This site posed a problem of mixed chemistry. Its strands and loops placed acidic and small polar side chains beside hydrophobic ones, so a binder had to bury nonpolar surface without stranding charges or hydrogen-bonding groups. The target was a protein listed as Glycopeptide, from Agaricomycetes, possibly a single domain of it, and the binder was a helical miniprotein of 66 residues. All structures and binding effects here came from computation, not measurement.

Target sequence: MILHFSIACYRNRPVYERYRDRSVSAEAVASFSTVKFAMHFALASVLFAAANAESHTVHFTNLCPQGGTPTLVQAGNILSTGEDFTSNGPLTSFIAYLQLGGCGLNGEGCTLVEGDLTNEGNSAADISLVPPHVFSVTSGFGYFNGCDGTGEDCTSADCPGAFTDATNGAIVSCTAPNVDLAITFCD

Starting binder: NLEEMKKKFDEFIEFLLKGPKEKLEKIPNGPFKLLFRKESGFRLETPEFEEIAKEAYKKFKEKVAQ

A model of the two together, with the target as the first chain:
Amino acid sequence: MILHFSIACYRNRPVYERYRDRSVSAEAVASFSTVKFAMHFALASVLFAAANAESHTVHFTNLCPQGGTPTLVQAGNILSTGEDFTSNGPLTSFIAYLQLGGCGLNGEGCTLVEGDLTNEGNSAADISLVPPHVFSVTSGFGYFNGCDGTGEDCTSADCPGAFTDATNGAIVSCTAPNVDLAITFCD
Amino acid sequence: NLEEMKKKFDEFIEFLLKGPKEKLEKIPNGPFKLLFRKESGFRLETPEFEEIAKEAYKKFKEKVAQ
Repeated sequence: MILHFSIACYRNRPVYERYRDRSVSAEAVASFSTVKFAMHFALASVLFAAANAESHTVHFTNLCPQGGTPTLVQAGNILSTGEDFTSNGPLTSFIAYLQLGGCGLNGEGCTLVEGDLTNEGNSAADISLVPPHVFSVTSGFGYFNGCDGTGEDCTSADCPGAFTDATNGAIVSCTAPNVDLAITFCD
Repeated sequence: NLEEMKKKFDEFIEFLLKGPKEKLEKIPNGPFKLLFRKESGFRLETPEFEEIAKEAYKKFKEKVAQ
């Protein structure tokens, strides 16, 4: 069996079609993990939903040259200080910020990312500068594992997508089950 | 204070109901909660928030459907 696409077109059917027909073994599926990531991901999501195992992951990328500690908080509890956090179930009413020494536990004094990740309705996230929050670092977020490429990216202190009072800004929603959220600082 | 939070949710629902019904029918639970937090100032230090918010959202959707 020929595995790479350089031989895909020497017959009427591409090698991808022949390989797929022959490679229904679990080992062959695993060997295509990089190229077939989106396909395997979609299949796993369907099977995972059938197994009734809701999960959501928050991932941080800190690009600030001054460092700082990404901080994820829910109901007054710190859930992460920069490591990936995976909820086994909904991750509701959480916040995130970059701690540089000036943030309160609830993000007071800092740019706030706030969100709600759930299979029951819409996941949602936003960036808030509504008092007691004030601009501290540029922040952004993007959905992945669903709604990929959807998010908000504030590249300056003056960001139209960030809330500066309760009547402006943008809430970014996602209806994909088991969606994940990437949060980026100083992007 | 739980009673104050319930009162704030009722006030928020009445504020939203002043808007056009077409837009109100499209507000999902997540955005509803996020907007409430911005209007009311309630944050993560209120651990009963999720249950009260669930009841408030149900009430909101029922009123929009009338």

The starting binder could not be placed reliably on the target. A script chose the swaps, making each trial on the working design, the best one so far.

## Trial 1: Leu34Lys, Glu39Lys, Asp at 45 and Arg at 50

The binder received Leu34Lys and Glu39Lys in helix 3, Glu45Asp in the following loop, and Glu50Arg in helix 4. None of the old residues had known contacts. Predicted binding suffered. The variant also lacked a reliable position, so the added positive charge had not evidently helped.

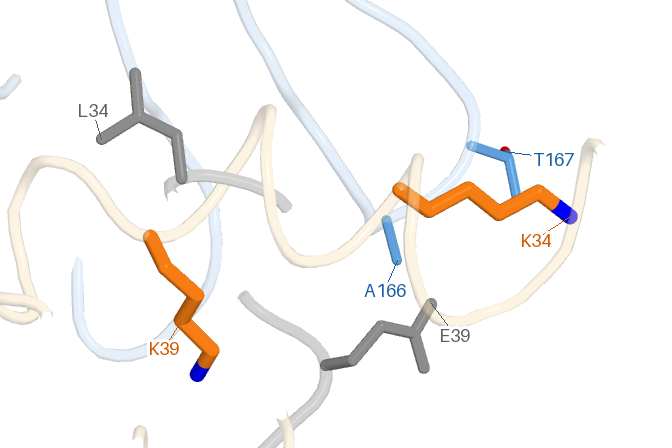
Leu34Lys and Glu39Lys near target Ala166 and Thr167, with the old binder overlaid on the new pose, old side chains gray, new ones orange and target residues blue. Here and below, any dashes link polar atoms that lie close in one sampled model; the text goes by what most predictions agree on, which may be fewer bonds.

## Trial 2: Pro28Tyr

Pro28Tyr changed a residue with no assigned partner in the binder loop before helix 3. Against the working design, the variant ranked lower for predicted binding. Its placement stayed uncertain, leaving no contacts to explain the drop.

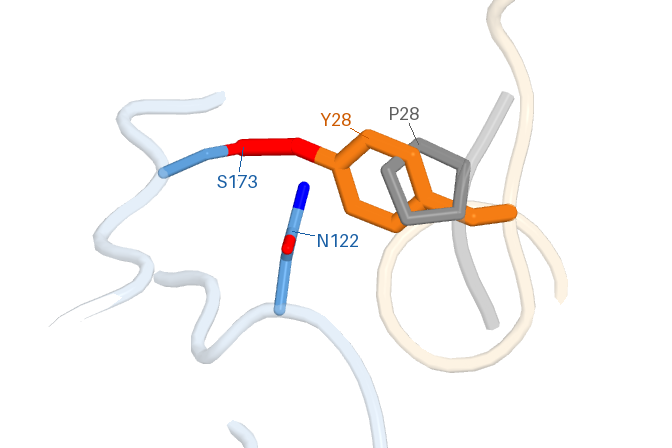
Pro28Tyr with target Asn122 and Ser173.

## Trial 3: Lys33Leu

Lys33Leu removed a charge from the binder's helix 3, where contacts were still undefined. With it, the binder was predicted to be weaker. No dependable pose emerged to show why.

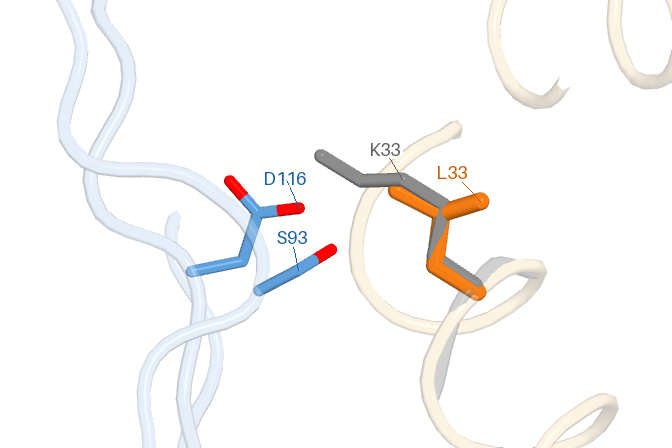
Lys33Leu near target Ser93 and Asp116, with the old binder overlaid on the new pose.

## Trial 4: Arg37Tyr and Glu39His

Arg37Tyr and Glu39His replaced charged helix 3 residues, neither with known partners, with rings. Computed binding declined. The binder remained unplaced, and the swaps could not be judged separately.

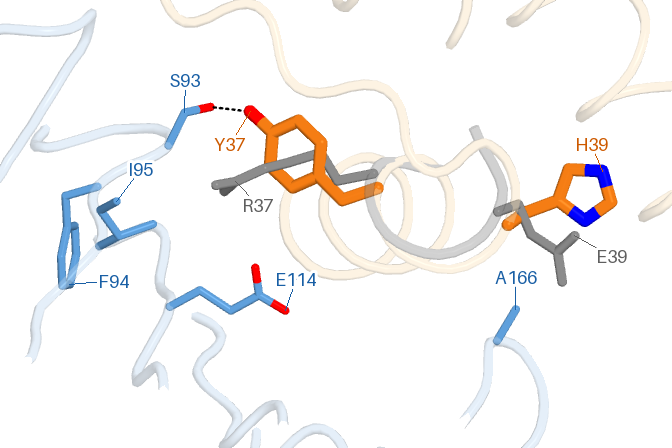
Arg37Tyr and Glu39His with target Ser93, Ile95, Glu114 and Ala166.

## Trial 5: Lys38Trp

Lys38Trp put a bulky aromatic on helix 3 in place of a lysine whose contacts were unresolved. The variant ranked below the working design in predicted binding. Again, no trustworthy interface offered a reason.

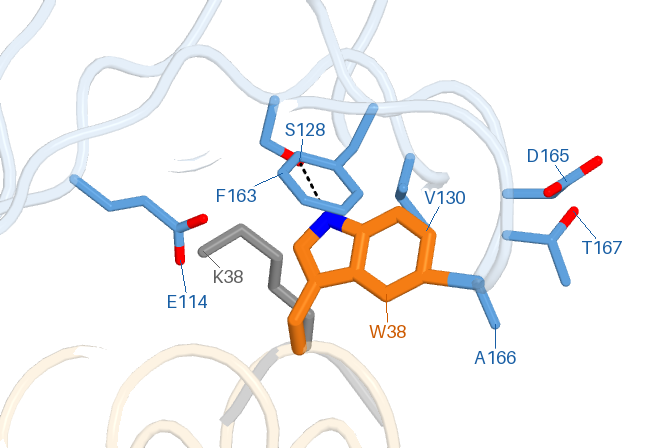
Lys38Trp near target Glu114, Val130, Phe163 and Ala166, with the old binder overlaid on the new pose.

## Trial 6: Leu34Val

Leu34Val shortened a helix 3 side chain that had no established partner. The result was a weaker binder in the model, still without a settled position. Valine suits helices less well than leucine, which may have contributed.

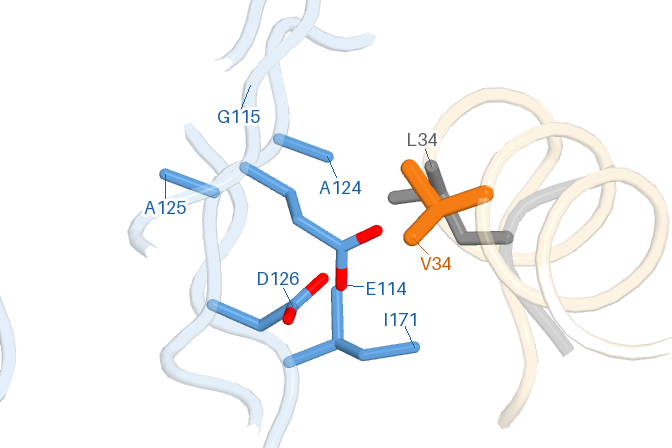
Leu34Val with target Glu114, Ala124, Ala125 and Ile171.

## Trial 7: Pro28Tyr, Gly30Ser, Glu39Phe and Glu45Ser

The unchanged starting binder, its contacts still unknown, received Pro28Tyr and Glu45Ser in loops and Gly30Ser and Glu39Phe in helix 3. Predicted binding improved greatly, and this became the working design.

A credible interface appeared. Binder Ser30 hydrogen-bonded to target Asp116 and the backbone of Asn122, while Tyr28 rested against Asn122. Binder Ser45 lay against target Gln74 and Ser93, and Phe39 grazed Ala166. Adding a hydroxyl and shedding negative charge plausibly suited an acidic surface. No single swap could take the credit, and Pro28Tyr alone had fared worse in trial 2.

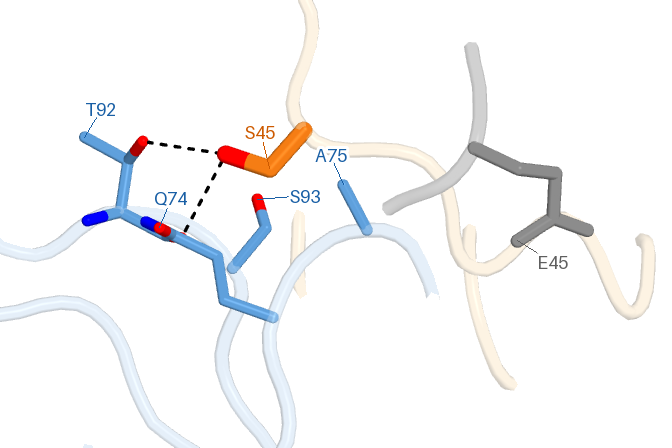
Glu45Ser near target Gln74, Ala75, Thr92 and Ser93, with the old binder overlaid on the new pose.

## Trial 8: Glu50Asn

Glu50Asn altered a helix 4 residue that hydrogen-bonded to target Thr92 and Ser93 but sat near the like charge of Asp116. Benchmarked against the working design, it ranked far lower for predicted binding. Asn50 kept only the bond to Thr92. Glutamate's reach and its bond to Ser93 apparently outweighed any repulsion.

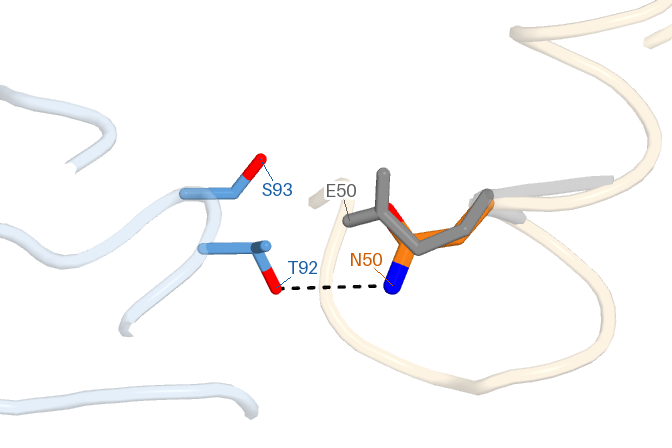
Glu50Asn with target Thr92 and Ser93.

## Trial 9: Pro31Glu

Pro31Glu changed a residue early in helix 3 that sat against target Ala124 and Ile171. The binder ended up stronger in the prediction, and the swap was kept. Glu31 preserved those contacts and added hydrogen bonds to target Asn122 and Ser173. Its methylenes probably stood in for the proline ring, while its carboxylate reached polar partners that proline could not bond with.

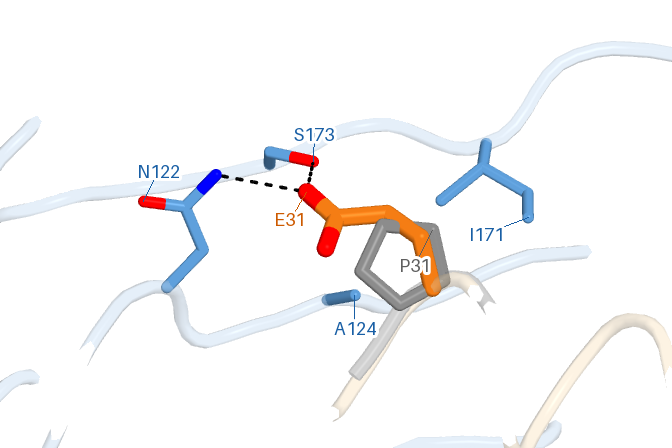
Pro31Glu with target Asn122, Ala124, Ile171 and Ser173.

## Trial 10: Tyr28Phe, Arg37Ala, Ser45Lys and Glu50Val

Tyr28Phe, Arg37Ala, Ser45Lys and Glu50Val were made together. Binder Tyr28 had touched target Asn122, and Arg37 had bonded to Glu114 and the Ser93 backbone. Binder Ser45 had hydrogen-bonded to the target's Ala75 backbone, and Glu50 to Ser93. Modelled binding suffered badly, and the pose became unreliable. Losing Glu50 was a plausible contributor, given trial 8, but the other swaps could have shared the blame.

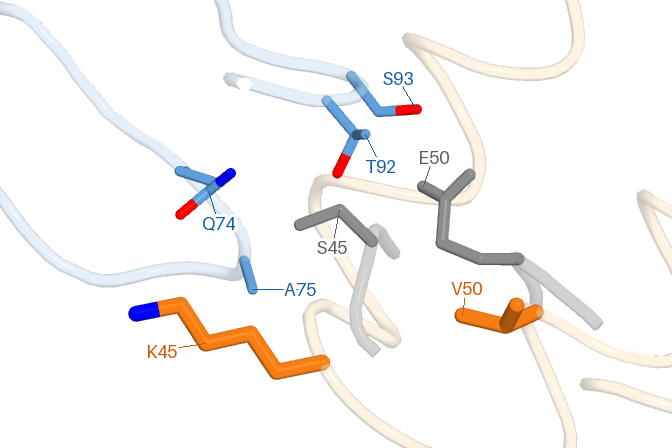
Ser45Lys and Glu50Val near target Gln74, Ala75, Thr92 and Ser93, with the variant overlaid on the earlier pose.

## Trial 11: Ser30Lys, Leu34Val, Arg37His and Lys54Tyr

This trial combined Ser30Lys, Leu34Val and Arg37His with Lys54Tyr in helix 4. Binder Ser30 had bonded to target Asp116 and Asn122, and Arg37 to Glu114 and Ser93. Leu34 had nestled among target Glu114, Gly115, Ala124, Ala125 and Ile171, while Lys54 had no lasting partner. The variant ranked far below the working design for computed binding and could not be placed with confidence. Lysine may have crowded the serine's site, and valine may have underfilled the leucine's, though neither was isolated here.

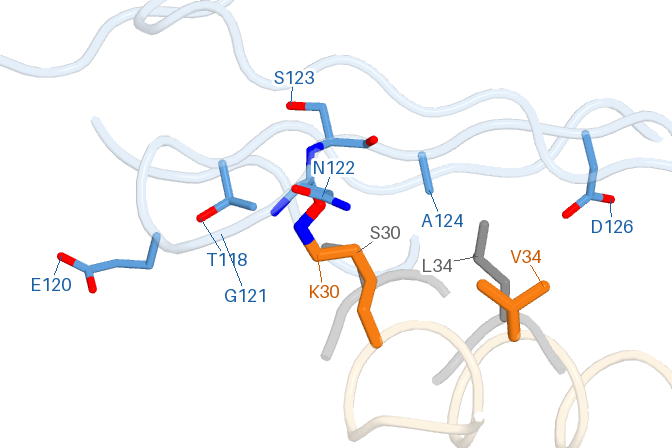
Ser30Lys and Leu34Val with target Thr118, Glu120, Asn122, Ala124 and Asp126.

## Trial 12: Tyr28Val, Ser30Lys, Glu31Pro and Ser45Glu

The swaps were Tyr28Val, Ser30Lys, Glu31Pro and Ser45Glu. The first three old residues all met target Asn122, with Ser30 also bonding to Asp116 and Glu31 to Ser173. Ser45 contacted target Ala75 and Ser93. The binder came out much weaker in the prediction and lost its defined pose. Undoing trial 9 while changing the neighboring residues probably dismantled the hold around Asn122.

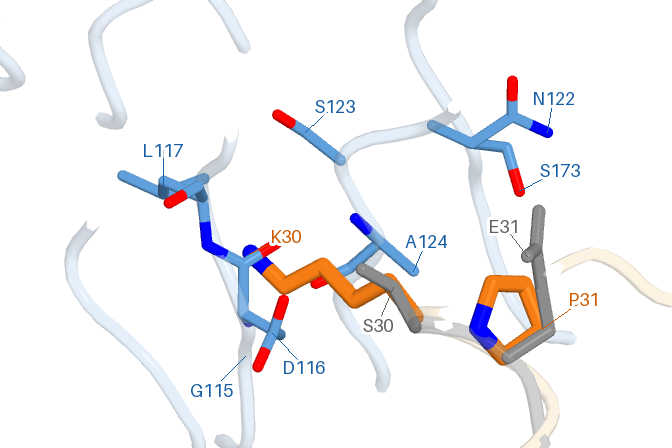
Ser30Lys and Glu31Pro near target Asp116, Asn122, Ala124 and Ser173, with the variant overlaid on the earlier pose.

## Trial 13: Arg37Ile and Phe49Met

Arg37Ile removed the binder arginine's salt bridge to target Glu114 and its hydrogen bond to the Ser93 backbone. Phe49Met replaced a helix 4 ring that only brushed Ser93. Predicted binding improved, and both swaps entered the working design.

Ile37 made slight contact with Glu114, and Met49 had no persistent partner. Binder Ser45 now leaned on target Ala75, giving up its hydrogen bond there and its contact with Ser93. These contacts did not explain the gain. Arg37 may have been dispensable because binder Lys38 and Arg43 also paired with Glu114.

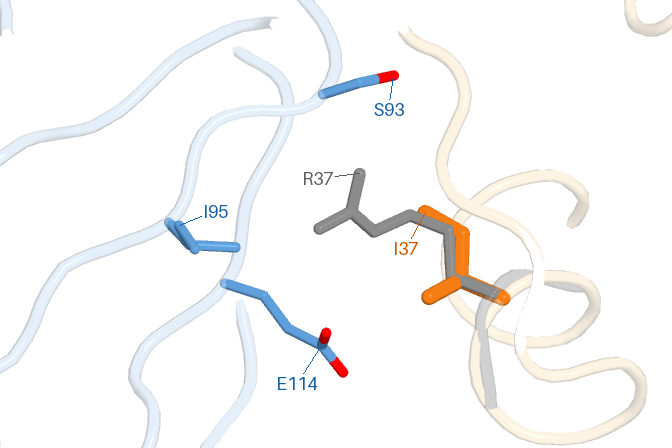
Arg37Ile with target Ser93, Ile95 and Glu114.

## Trial 14: Glu31Ser, Phe39Met, Glu50His and Lys54Arg

Glu31Ser, Phe39Met, Glu50His and Lys54Arg came together. Binder Glu31 had touched target Ile7, Ala124 and Ile171 and bonded to Asn122 and Ser173. Phe39 had skimmed target Ala166, Glu50 had bonded to Ser93, and Lys54 now paired with Glu120. Compared with the working design, the variant ranked far lower for predicted binding.

Met39 and Arg54 kept their predecessors' contacts, but Ser31 reached only Ile171, and His50 merely lay against Thr92. Binder Leu34 also lost target Glu114 and Ala125, and Lys38 lost Val130. Replacing the glutamates was the likelier cause, in line with trials 8 and 9.

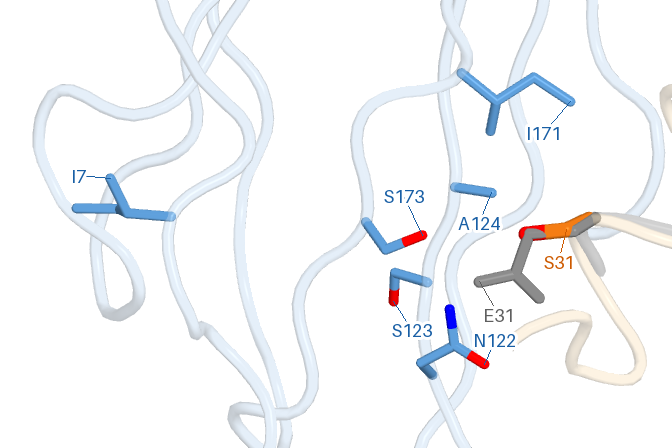
Glu31Ser with target Ile7, Asn122, Ala124, Ile171 and Ser173.

## Trial 15: Lys23Glu and Arg43Ile

Lys23Glu changed a helix 2 residue that hydrogen-bonded to the backbone of target Leu3, and Arg43Ile changed a loop residue salt-bridged to Glu114. These swaps gave a much weaker binder in the model. Neither new residue held a steady contact, and the pose shifted. Binder Glu31 lost its packing against target Asn122, and Lys54 its salt bridge to Glu120. Lost anchoring and a more negative binder facing an acidic site could both have contributed.

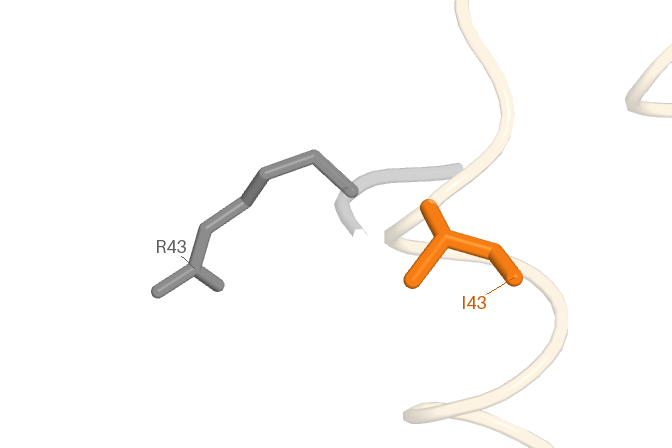
Arg43Ile, with the old binder overlaid on the new pose and no target residue near enough to draw.

## What the predictions favored

The best design came from trial 13. It carried Pro28Tyr, Gly30Ser, Pro31Glu, Arg37Ile, Glu39Phe, Glu45Ser and Phe49Met, and its predicted binding was far better than that of the start, with a confidently modelled interface.

Final binder: NLEEMKKKFDEFIEFLLKGPKEKLEKIYNSEFKLLFIKFSGFRLSTPEMEEIAKEAYKKFKEKVAQ

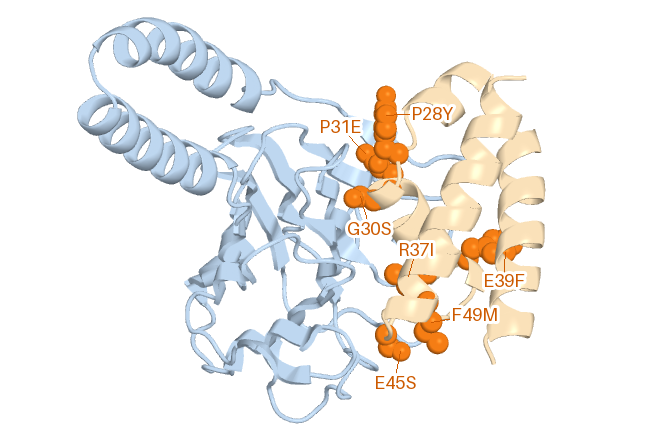
The final complex, with the target pale blue, the binder pale orange and side chains that differ from the start as orange spheres.

Helix 3 carried the center of the interface. The predictions favored a small hydroxyl at binder position 30 for target Asp116 and Asn122, and glutamate at 31 for Asn122 and Ser173. Hydrophobic Leu34 covered target Ala124, Ala125 and Ile171, while Leu35 met Phe5, Phe163 and Ile171. Farther out, glutamate was preferred at binder position 50, bonding to target Ser93.

Positive binder side chains answered the target's acids: Lys33 met Asp116, Lys38 met Glu114 and Asp126, Arg43 met Glu114, and Lys54 met Glu120. Binder Phe15, Lys18, Lys23 and Ile27 held the target's N-terminal stretch. Most of these roles rested on modelled contacts or combined swaps.

The predictions argued against shortening either key glutamate and, less directly, against lysine at 30, valine at 34, or losing Lys23 and Arg43 together. They favored neither positive charge everywhere nor keeping every salt bridge, but charge placed where a partner could use it.